Researcher: A tryptophan, with its broad aromatic ring, sits on a strand of our target, xanthine phosphoribosyltransferase from Oceanospirillales. The binder is a 67-residue minibinder.

Target sequence: MAEAADHQGSYHQEMHISWEEFHRDARALAEMLKDREWKGMLAITRGGLGPATVLSRELDITHVDTICITSYDHQDQGELQLLKSISLEDGGEGWLVVDDLVDTGKTIQLVKEILPQAHVAALYAKPKGEDMADTYLTRVDQKCWVFFPWEE

Starting binder: SNSMSIRELIDELAPPEKYKEELKKYFEKKGYDLDKELNQKEIDKIYDIIDDLLAGKNELHSRRIGQ

Predicted starting complex, target first:
């Protein structure tokens, strides 16, 4: 299990996820999701692509697609932009939506406006956003910066 | 106690480089002297401000376009 950097109450707290830790954690998340069968999976790009690779295999889900959301932060704007969506029946009931991290939950908020019945899962969640995720593996400190292996 | 400036605090923190530049701009726009040496109470206050400014940025970073 990855550990946060040990600096009290500051942005010295870092959690660097290795590929091995990521794989182990993604398999653990999959175990939490095996209690049902899924119609399909959506990765929230880009961060959800890694977890989706492992989860689709572990959960035997072959219909894998993406929902493409980007951020534009020029001029202090942390605005989300939907670049590609998918049209699903029944508000996405039976679909698994996957991301790597929930911080404040803005991304999931947008997803649930589009797919209110979909199940949103993430590897890690911070306190300010944890209630937005339907399933998450590990809670991490709000002040901790998580670095995924594909970002190194 | 070692004294540090806002510039040194921002450069020492671990967020991605582009957020470091955004923080420097924020403090300059608010009238702070980035190179003034800070006492511990000032350091703690600056950390709190940085924490508030960076809230949510970890999740948005994975969706960022370009450099």
């Amino acid at each position: 299990m990855a550990e946060a950097a040990d600096h009290q109450g500051s942005y010295h707290q870092e959690m660097h996820i290795s590929w091995e830790e990521f794989h182990r954690d993604a398999r653990a998340l999959a175990e939490m999701l095996k209690d049902r069968e899924w119609k399909g999976m959506l990765a929230i790009t880009r961060g959800g692509l890694g977890p989706a690779t492992v989860l689709s295999r572990e959960l035997d889900i072959t219909h894998v697609d993406t929902i493409c959301i980007t951020s534009y932060d020029h001029q202090d704007q942390g605005e989300l932009q939907l670049l590609k969506s998918i049209s699903l029946e029944d508000g996405g009931e039976g679909w698994l939506v996957v991301d790597d991290l929930v911080d404040t939950g803005k991304t999931i908020q947008l997803v649930k406006e589009i797919l209110p019945q979909a199940h949103v899962a993430a590897l890690y969640a911070k306190p300010k956003g944890e209630d937005m995720a339907d399933t998450y593996l590990t809670r991490v400190d709000q002040k901790c910066w998580v670095f995924f292996p594909w970002e190194e | 106690s070692n004294s540090m400036s806002i510039r040194e605090l921002i450069d020492e923190l671990a967020p991605p480089e582009k957020y470091k530049e955004e923080l420097k701009k924020y403090f300059e726009k608010k009238g702070y002297d980035l190179d003034k040496e800070l006492n511990q109470k000032e350091i703690d206050k600056i950390y709190d401000i940085i924490d508030d400014l960076l809230a949510g940025k970890n999740e948005l970073h994975s969706r960022r376009i370009g450099q």

What kind of evidence do we have?

Modeller: All structures and binding effects here are computed, and none is measured. The starting design cannot be placed reliably on the target. Each variant is compared with the baseline, the best design up to that point.

Researcher: What does S62W do in the binder's fourth helix?

Modeller: Predicted binding is essentially unchanged. A large aromatic ring replaces a small hydroxyl group, but the binder's placement stays uncertain, so I cannot assign either a partner.

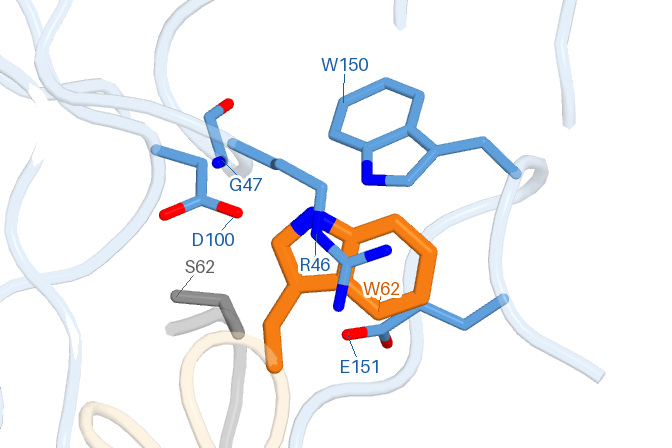
S62W near target R46, G47 and D100, with the old side chain gray, the new one orange and target residues blue. In every panel, a dashed line is a polar contact in that particular model; only those that persist from model to model count as bonds in the text.

Researcher: And L60N, in the same helix?

Modeller: It ranks about the same. Trading a hydrophobic side chain for a polar amide leaves the docking unresolved.

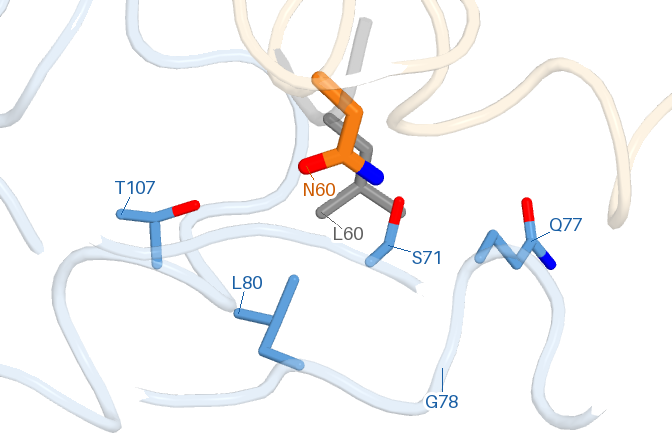
L60N with target S71, L80 and T107.

Researcher: What about G56L, in the loop before that helix?

Modeller: That variant ranks worse. Leucine adds bulk and restricts the backbone, either of which could hurt, but there are no dependable contacts to tell us.

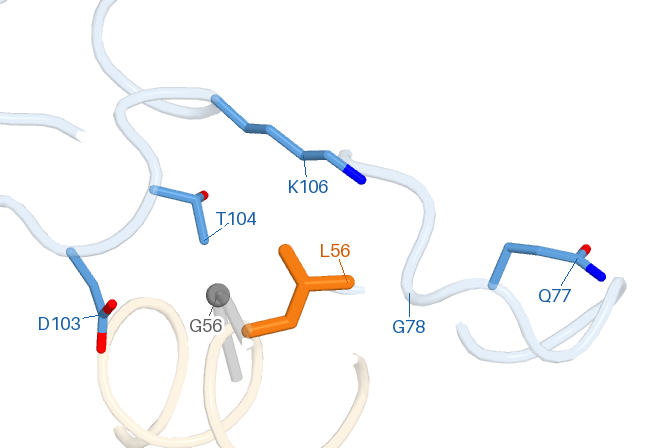
G56L with target D103, T104 and K106.

Researcher: How do A14M, in the loop after the first helix, and E22V, in the second helix, fare together?

Modeller: They leave predicted binding about where it is. Both add hydrophobic character and E22V removes a charge, yet no clear binding arrangement emerges.

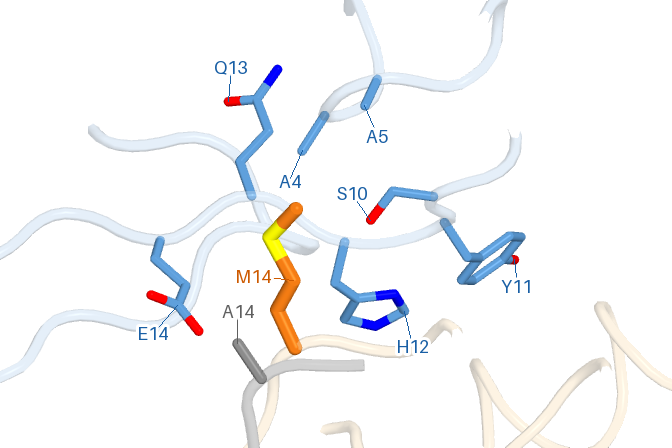
A14M with target Y11, H12 and E14.

Researcher: What happens with G56A?

Modeller: Predicted binding is weaker, again without a trustworthy placement. Since a methyl group is unfavorable as well as leucine, I suspect this loop needs glycine's backbone freedom or its lack of a side chain.

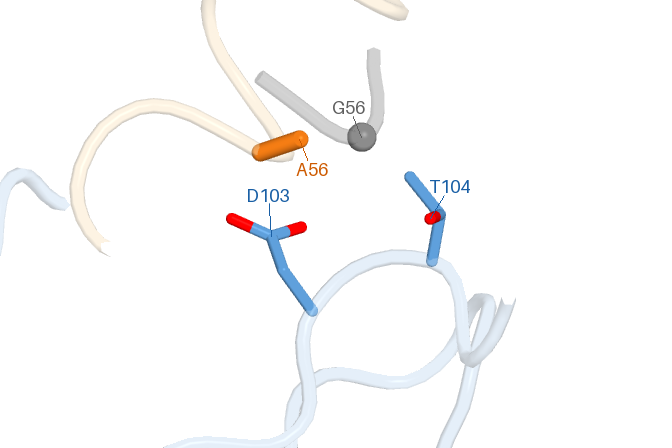
G56A with target D103 and T104.

Researcher: And E59K, in the fourth helix?

Modeller: The charge reversal reduces predicted binding. That may mean an acid suits this position, although the model is too uncertain to identify a partner.

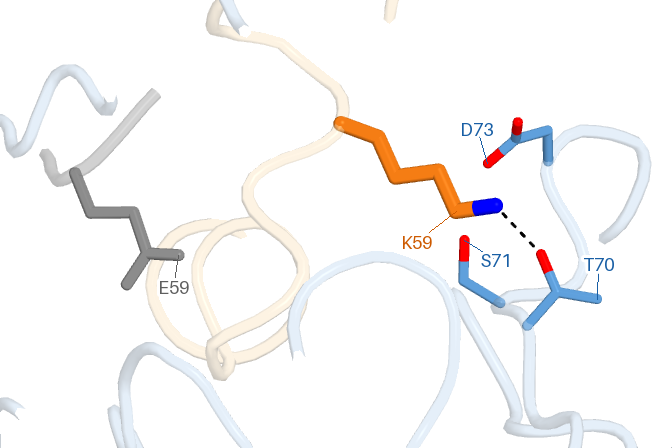
E59K with target T70, S71 and D73, the old binder laid onto the new pose.

Researcher: Suppose A55P, just before the glycine, is combined with L60D?

Modeller: The pair ranks worse. One stiffens the loop and the other adds a negative charge to the helix. With no settled pose, this variant cannot separate their effects.

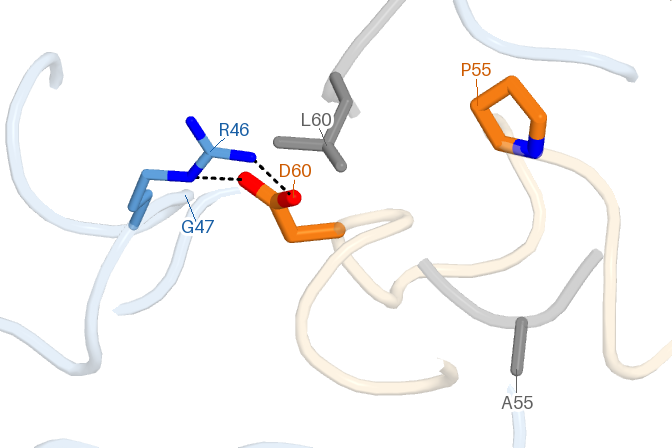
L60D and A55P with target R46 and G47, the old binder laid onto the new pose.

Researcher: What does A55P do alone?

Modeller: It also weakens predicted binding, so proline could account for the pair's result. Proline constrains the backbone and lacks an amide hydrogen, which may not suit this loop. The docking remains undefined.

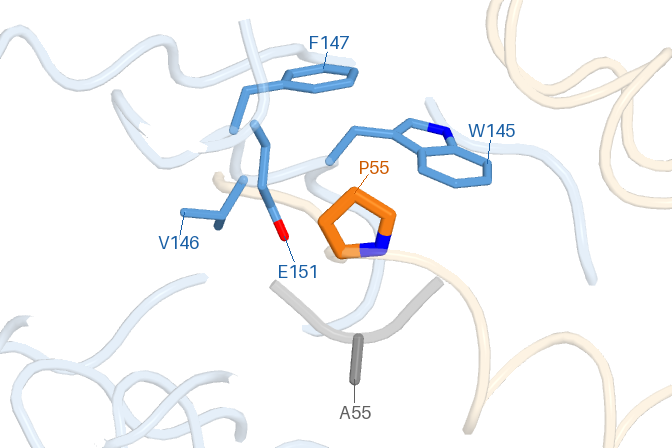
A55P with target W145, V146 and F147, the old binder laid onto the new pose.

Researcher: How about N58H, in the fourth helix?

Modeller: Predicted binding is reduced. Histidine is larger than asparagine and places its hydrogen-bonding atoms differently, but no reliable contacts explain the drop. The starting design is still the baseline.

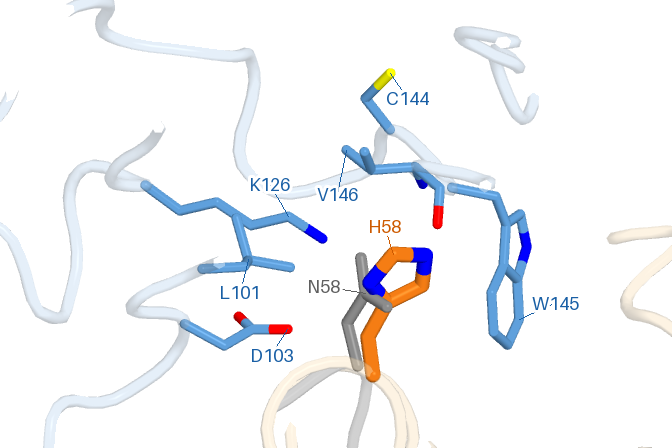
N58H with target L101, D103, K126 and W145.

Researcher: What about Q40E in the third helix with K57A in the fourth?

Modeller: Predicted binding is stronger, and both substitutions enter the baseline. The binder now has a defined position, with its A57 against the target's tryptophan, W145, while its E40 makes no consistent contact. A methyl group may fit that ring better here than a long, charged lysine. Still, both substitutions make the binder more negative, and neither appears alone, so the credit belongs to the pair.

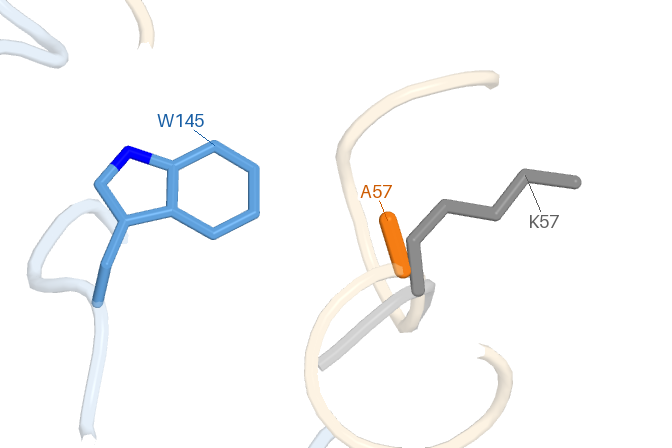
K57A with target W145.

Researcher: What does P15V do in the binder's first loop?

Modeller: It ranks far better and is carried forward. Proline only grazes the target's Y11 and W145, whereas valine nestles against both. Its branched hydrophobic side chain plausibly fits these rings better, and losing proline frees the backbone.

The neighboring contacts rearrange too. The backbone hydrogen bond with target Y11 passes from binder L13 to binder A14, which also settles against target H12 and E14. Binder D51 loses its hydrogen bond to Y11, and binder L54 leaves W145. The gain may therefore reflect a reseating of the whole loop.

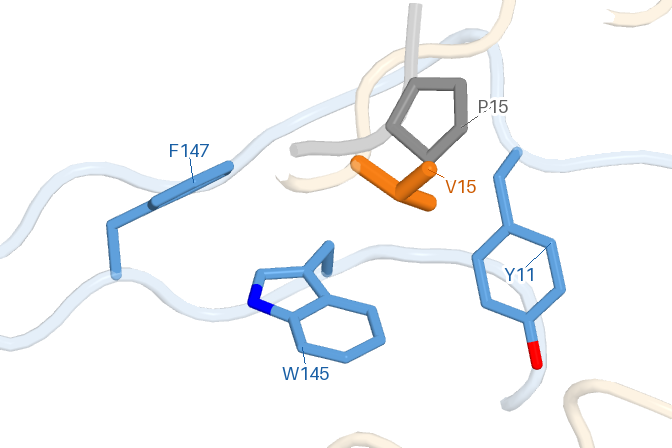
P15V with target Y11, W145 and F147, the old binder laid onto the new pose.

Researcher: How does L60D fare on this baseline?

Modeller: Predicted binding hardly changes, so leucine stays. It rests against target L80, while aspartate lies against target S71 instead, as does binder R64 in this variant. The leucine pairing seems dispensable, or else the new contacts offset its loss.

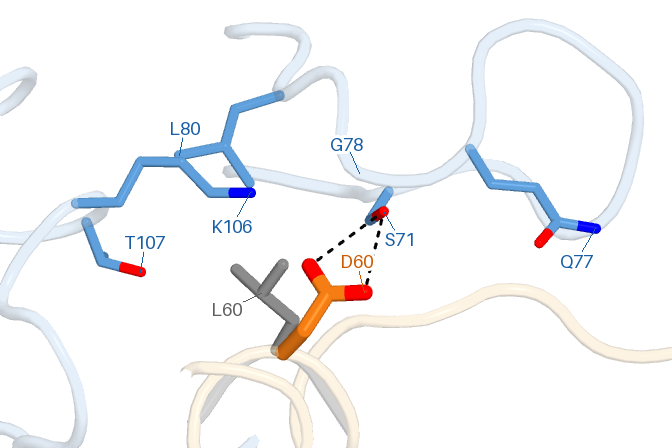
L60D with target S71, L80 and T107.

Researcher: And R63H, further along the fourth helix?

Modeller: That substitution ranks worse. Arginine forms a salt bridge with target D99, lies against target I69 and T107, and hydrogen-bonds to the backbone of target T45. Histidine keeps the T45 bond and the binder's backbone bonds to target T70 and S71, and even adds hydrogen bonds to T107 and the I69 backbone. But the salt bridge disappears. I infer that a shorter, mostly neutral ring cannot replace arginine's reach and charge.

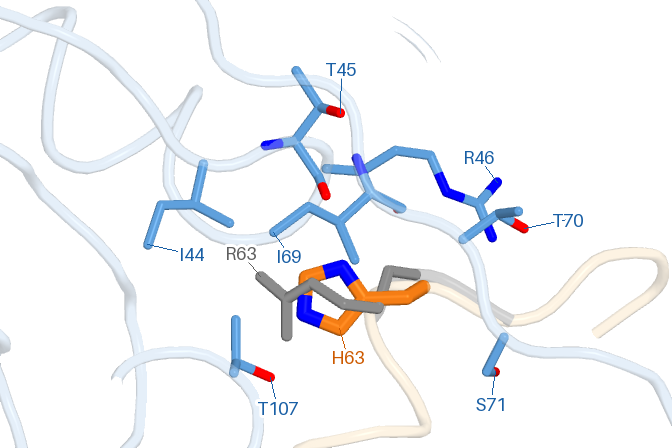
R63H with target T45, I69, T70, S71 and T107.

Researcher: What happens with A14G, next to the new valine?

Modeller: Predicted binding is improved, and glycine joins the baseline. The backbone hydrogen bond with target Y11 remains, while alanine's contacts with target H12 and E14 vanish. Lost contacts do not explain a gain by themselves. Perhaps glycine lets the loop meet Y11 with less strain. The earlier methionine tells us little, since it came with another substitution in a binder with no defined position.

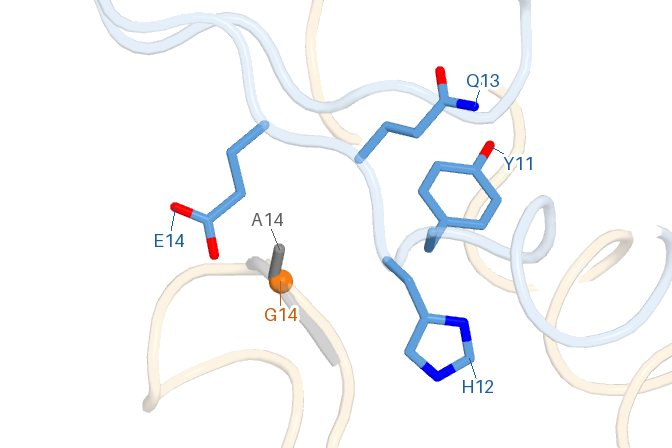
A14G with target Y11, H12, Q13 and E14.

Researcher: What about E12V in the first helix together with G56K?

Modeller: Predicted binding is much weaker. Binder E12 only brushes target H12, while the backbone of binder G56 hydrogen-bonds to target D103. Neither replacement holds a lasting contact, and the binder shifts. Its G14 loses the bond to target Y11 and its D51 the bond to target S10.

Some changes look helpful: binder E59 gains a salt bridge with target K106, binder N58 bonds to the backbone of target C144, and binder E22 leaves the like-charged target D73. Evidently they do not compensate. Earlier results make me suspect G56K, but this pair does not isolate it.

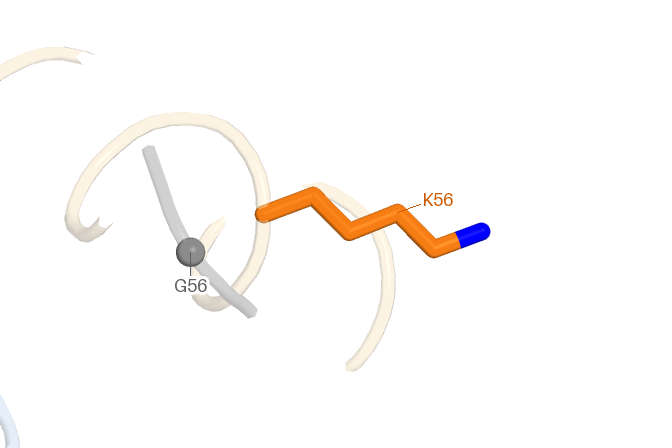
G56K, with the old binder laid onto the new pose and no target residue close enough to draw.

Researcher: Does L60D behave differently with G14 in place?

Modeller: It again ranks about level with the baseline and is not kept. Aspartate now hydrogen-bonds to target S71 in place of leucine's contact with target L80. Together with the asparagine result, this suggests a position tolerant of polar side chains.

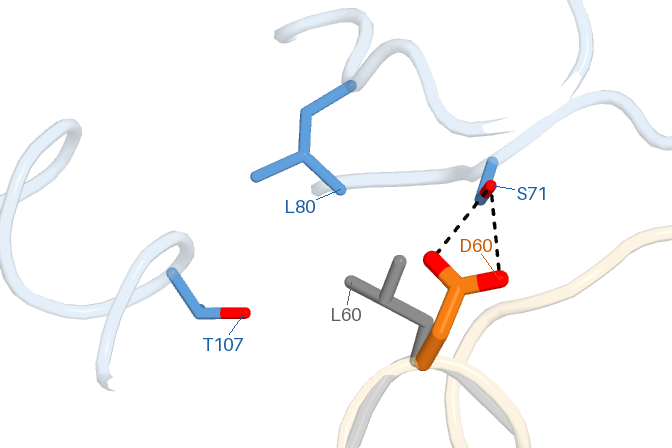
L60D with target S71, L80 and T107.

Researcher: And G56A on the present baseline?

Modeller: It ranks far worse. The baseline has the backbone bond from binder G56 to target D103, but with one added methyl group the binder can no longer be placed reliably at all. Every replacement here is unfavorable, which suggests that the loop needs a conformation or a close approach that glycine allows.

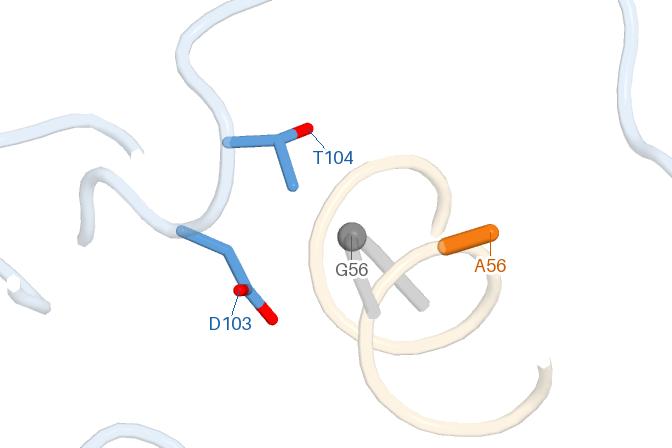
G56A with target D103 and T104, the variant laid onto the earlier design's pose.

Researcher: What about V15I with L54V, at the end of the third helix?

Modeller: There is no real change in predicted binding, so the baseline stands. Isoleucine touches target Y11 and W145 just as V15 does. V54 keeps leucine's contact with Y11 and adds W145. The aromatic patch seems to accept either combination of branched side chains, though opposing effects could be cancelling.

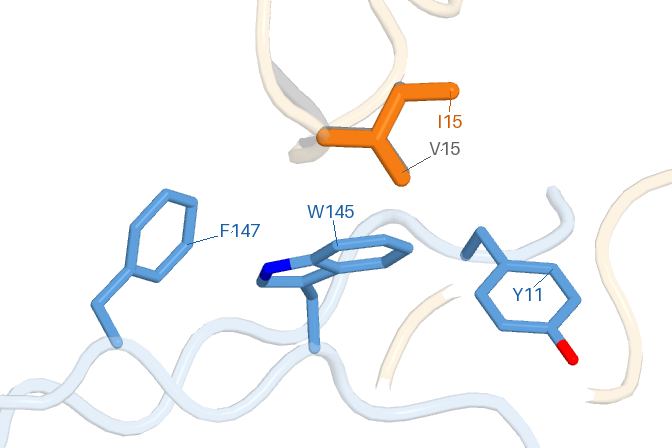
V15I with target Y11, W145 and F147.

Researcher: Which design is best overall?

Modeller: The one carrying A14G, P15V, Q40E and K57A. It ranks far better than the start, and its interface is predicted with confidence.

Final binder: SNSMSIRELIDELGVPEKYKEELKKYFEKKGYDLDKELNEKEIDKIYDIIDDLLAGANELHSRRIGQ

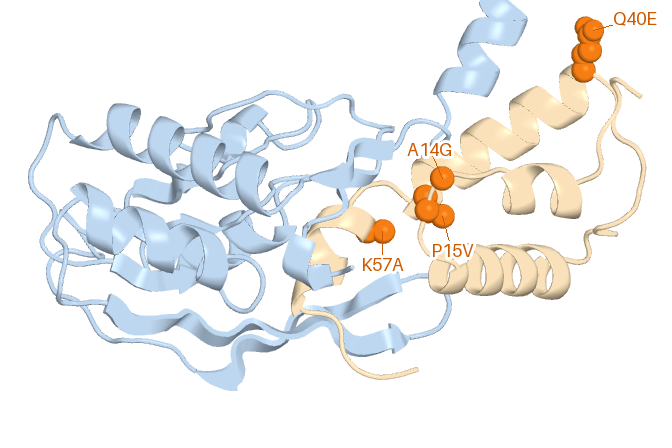
The final complex, with the target pale blue, the binder pale orange and side chains that differ from the start as orange spheres.

Researcher: So what does this target want from a binder?

Modeller: The predictions favor hydrophobic cover for its aromatic residues. Binder V15, P16, Y19, A57, N58 and H61 gather around target W145, while V15 and L54 meet target Y11. A branched aliphatic side chain suits position 15, and alanine suits 57, though its evidence comes paired with E40. Glycine is favored at 14 and especially at 56, where the backbone bonds to target Y11 and D103 respectively.

The polar part of the site appears to need specific partners. Binder R63 supplies a long, positive side chain for target D99. Binder N58 hydrogen-bonds to target K126 and the V146 backbone, and binder E59 to the target backbone from D103 to T107, an arrangement well suited to a carboxylate. Binder K18 and R64 form salt bridges with target D73, and binder D51 with target K143, though no variant tests those three residues.

Position 60 looks permissive. The predictions argue against replacing G56, against proline at 15 or 55, against histidine at 58 or 63, and against lysine at 59.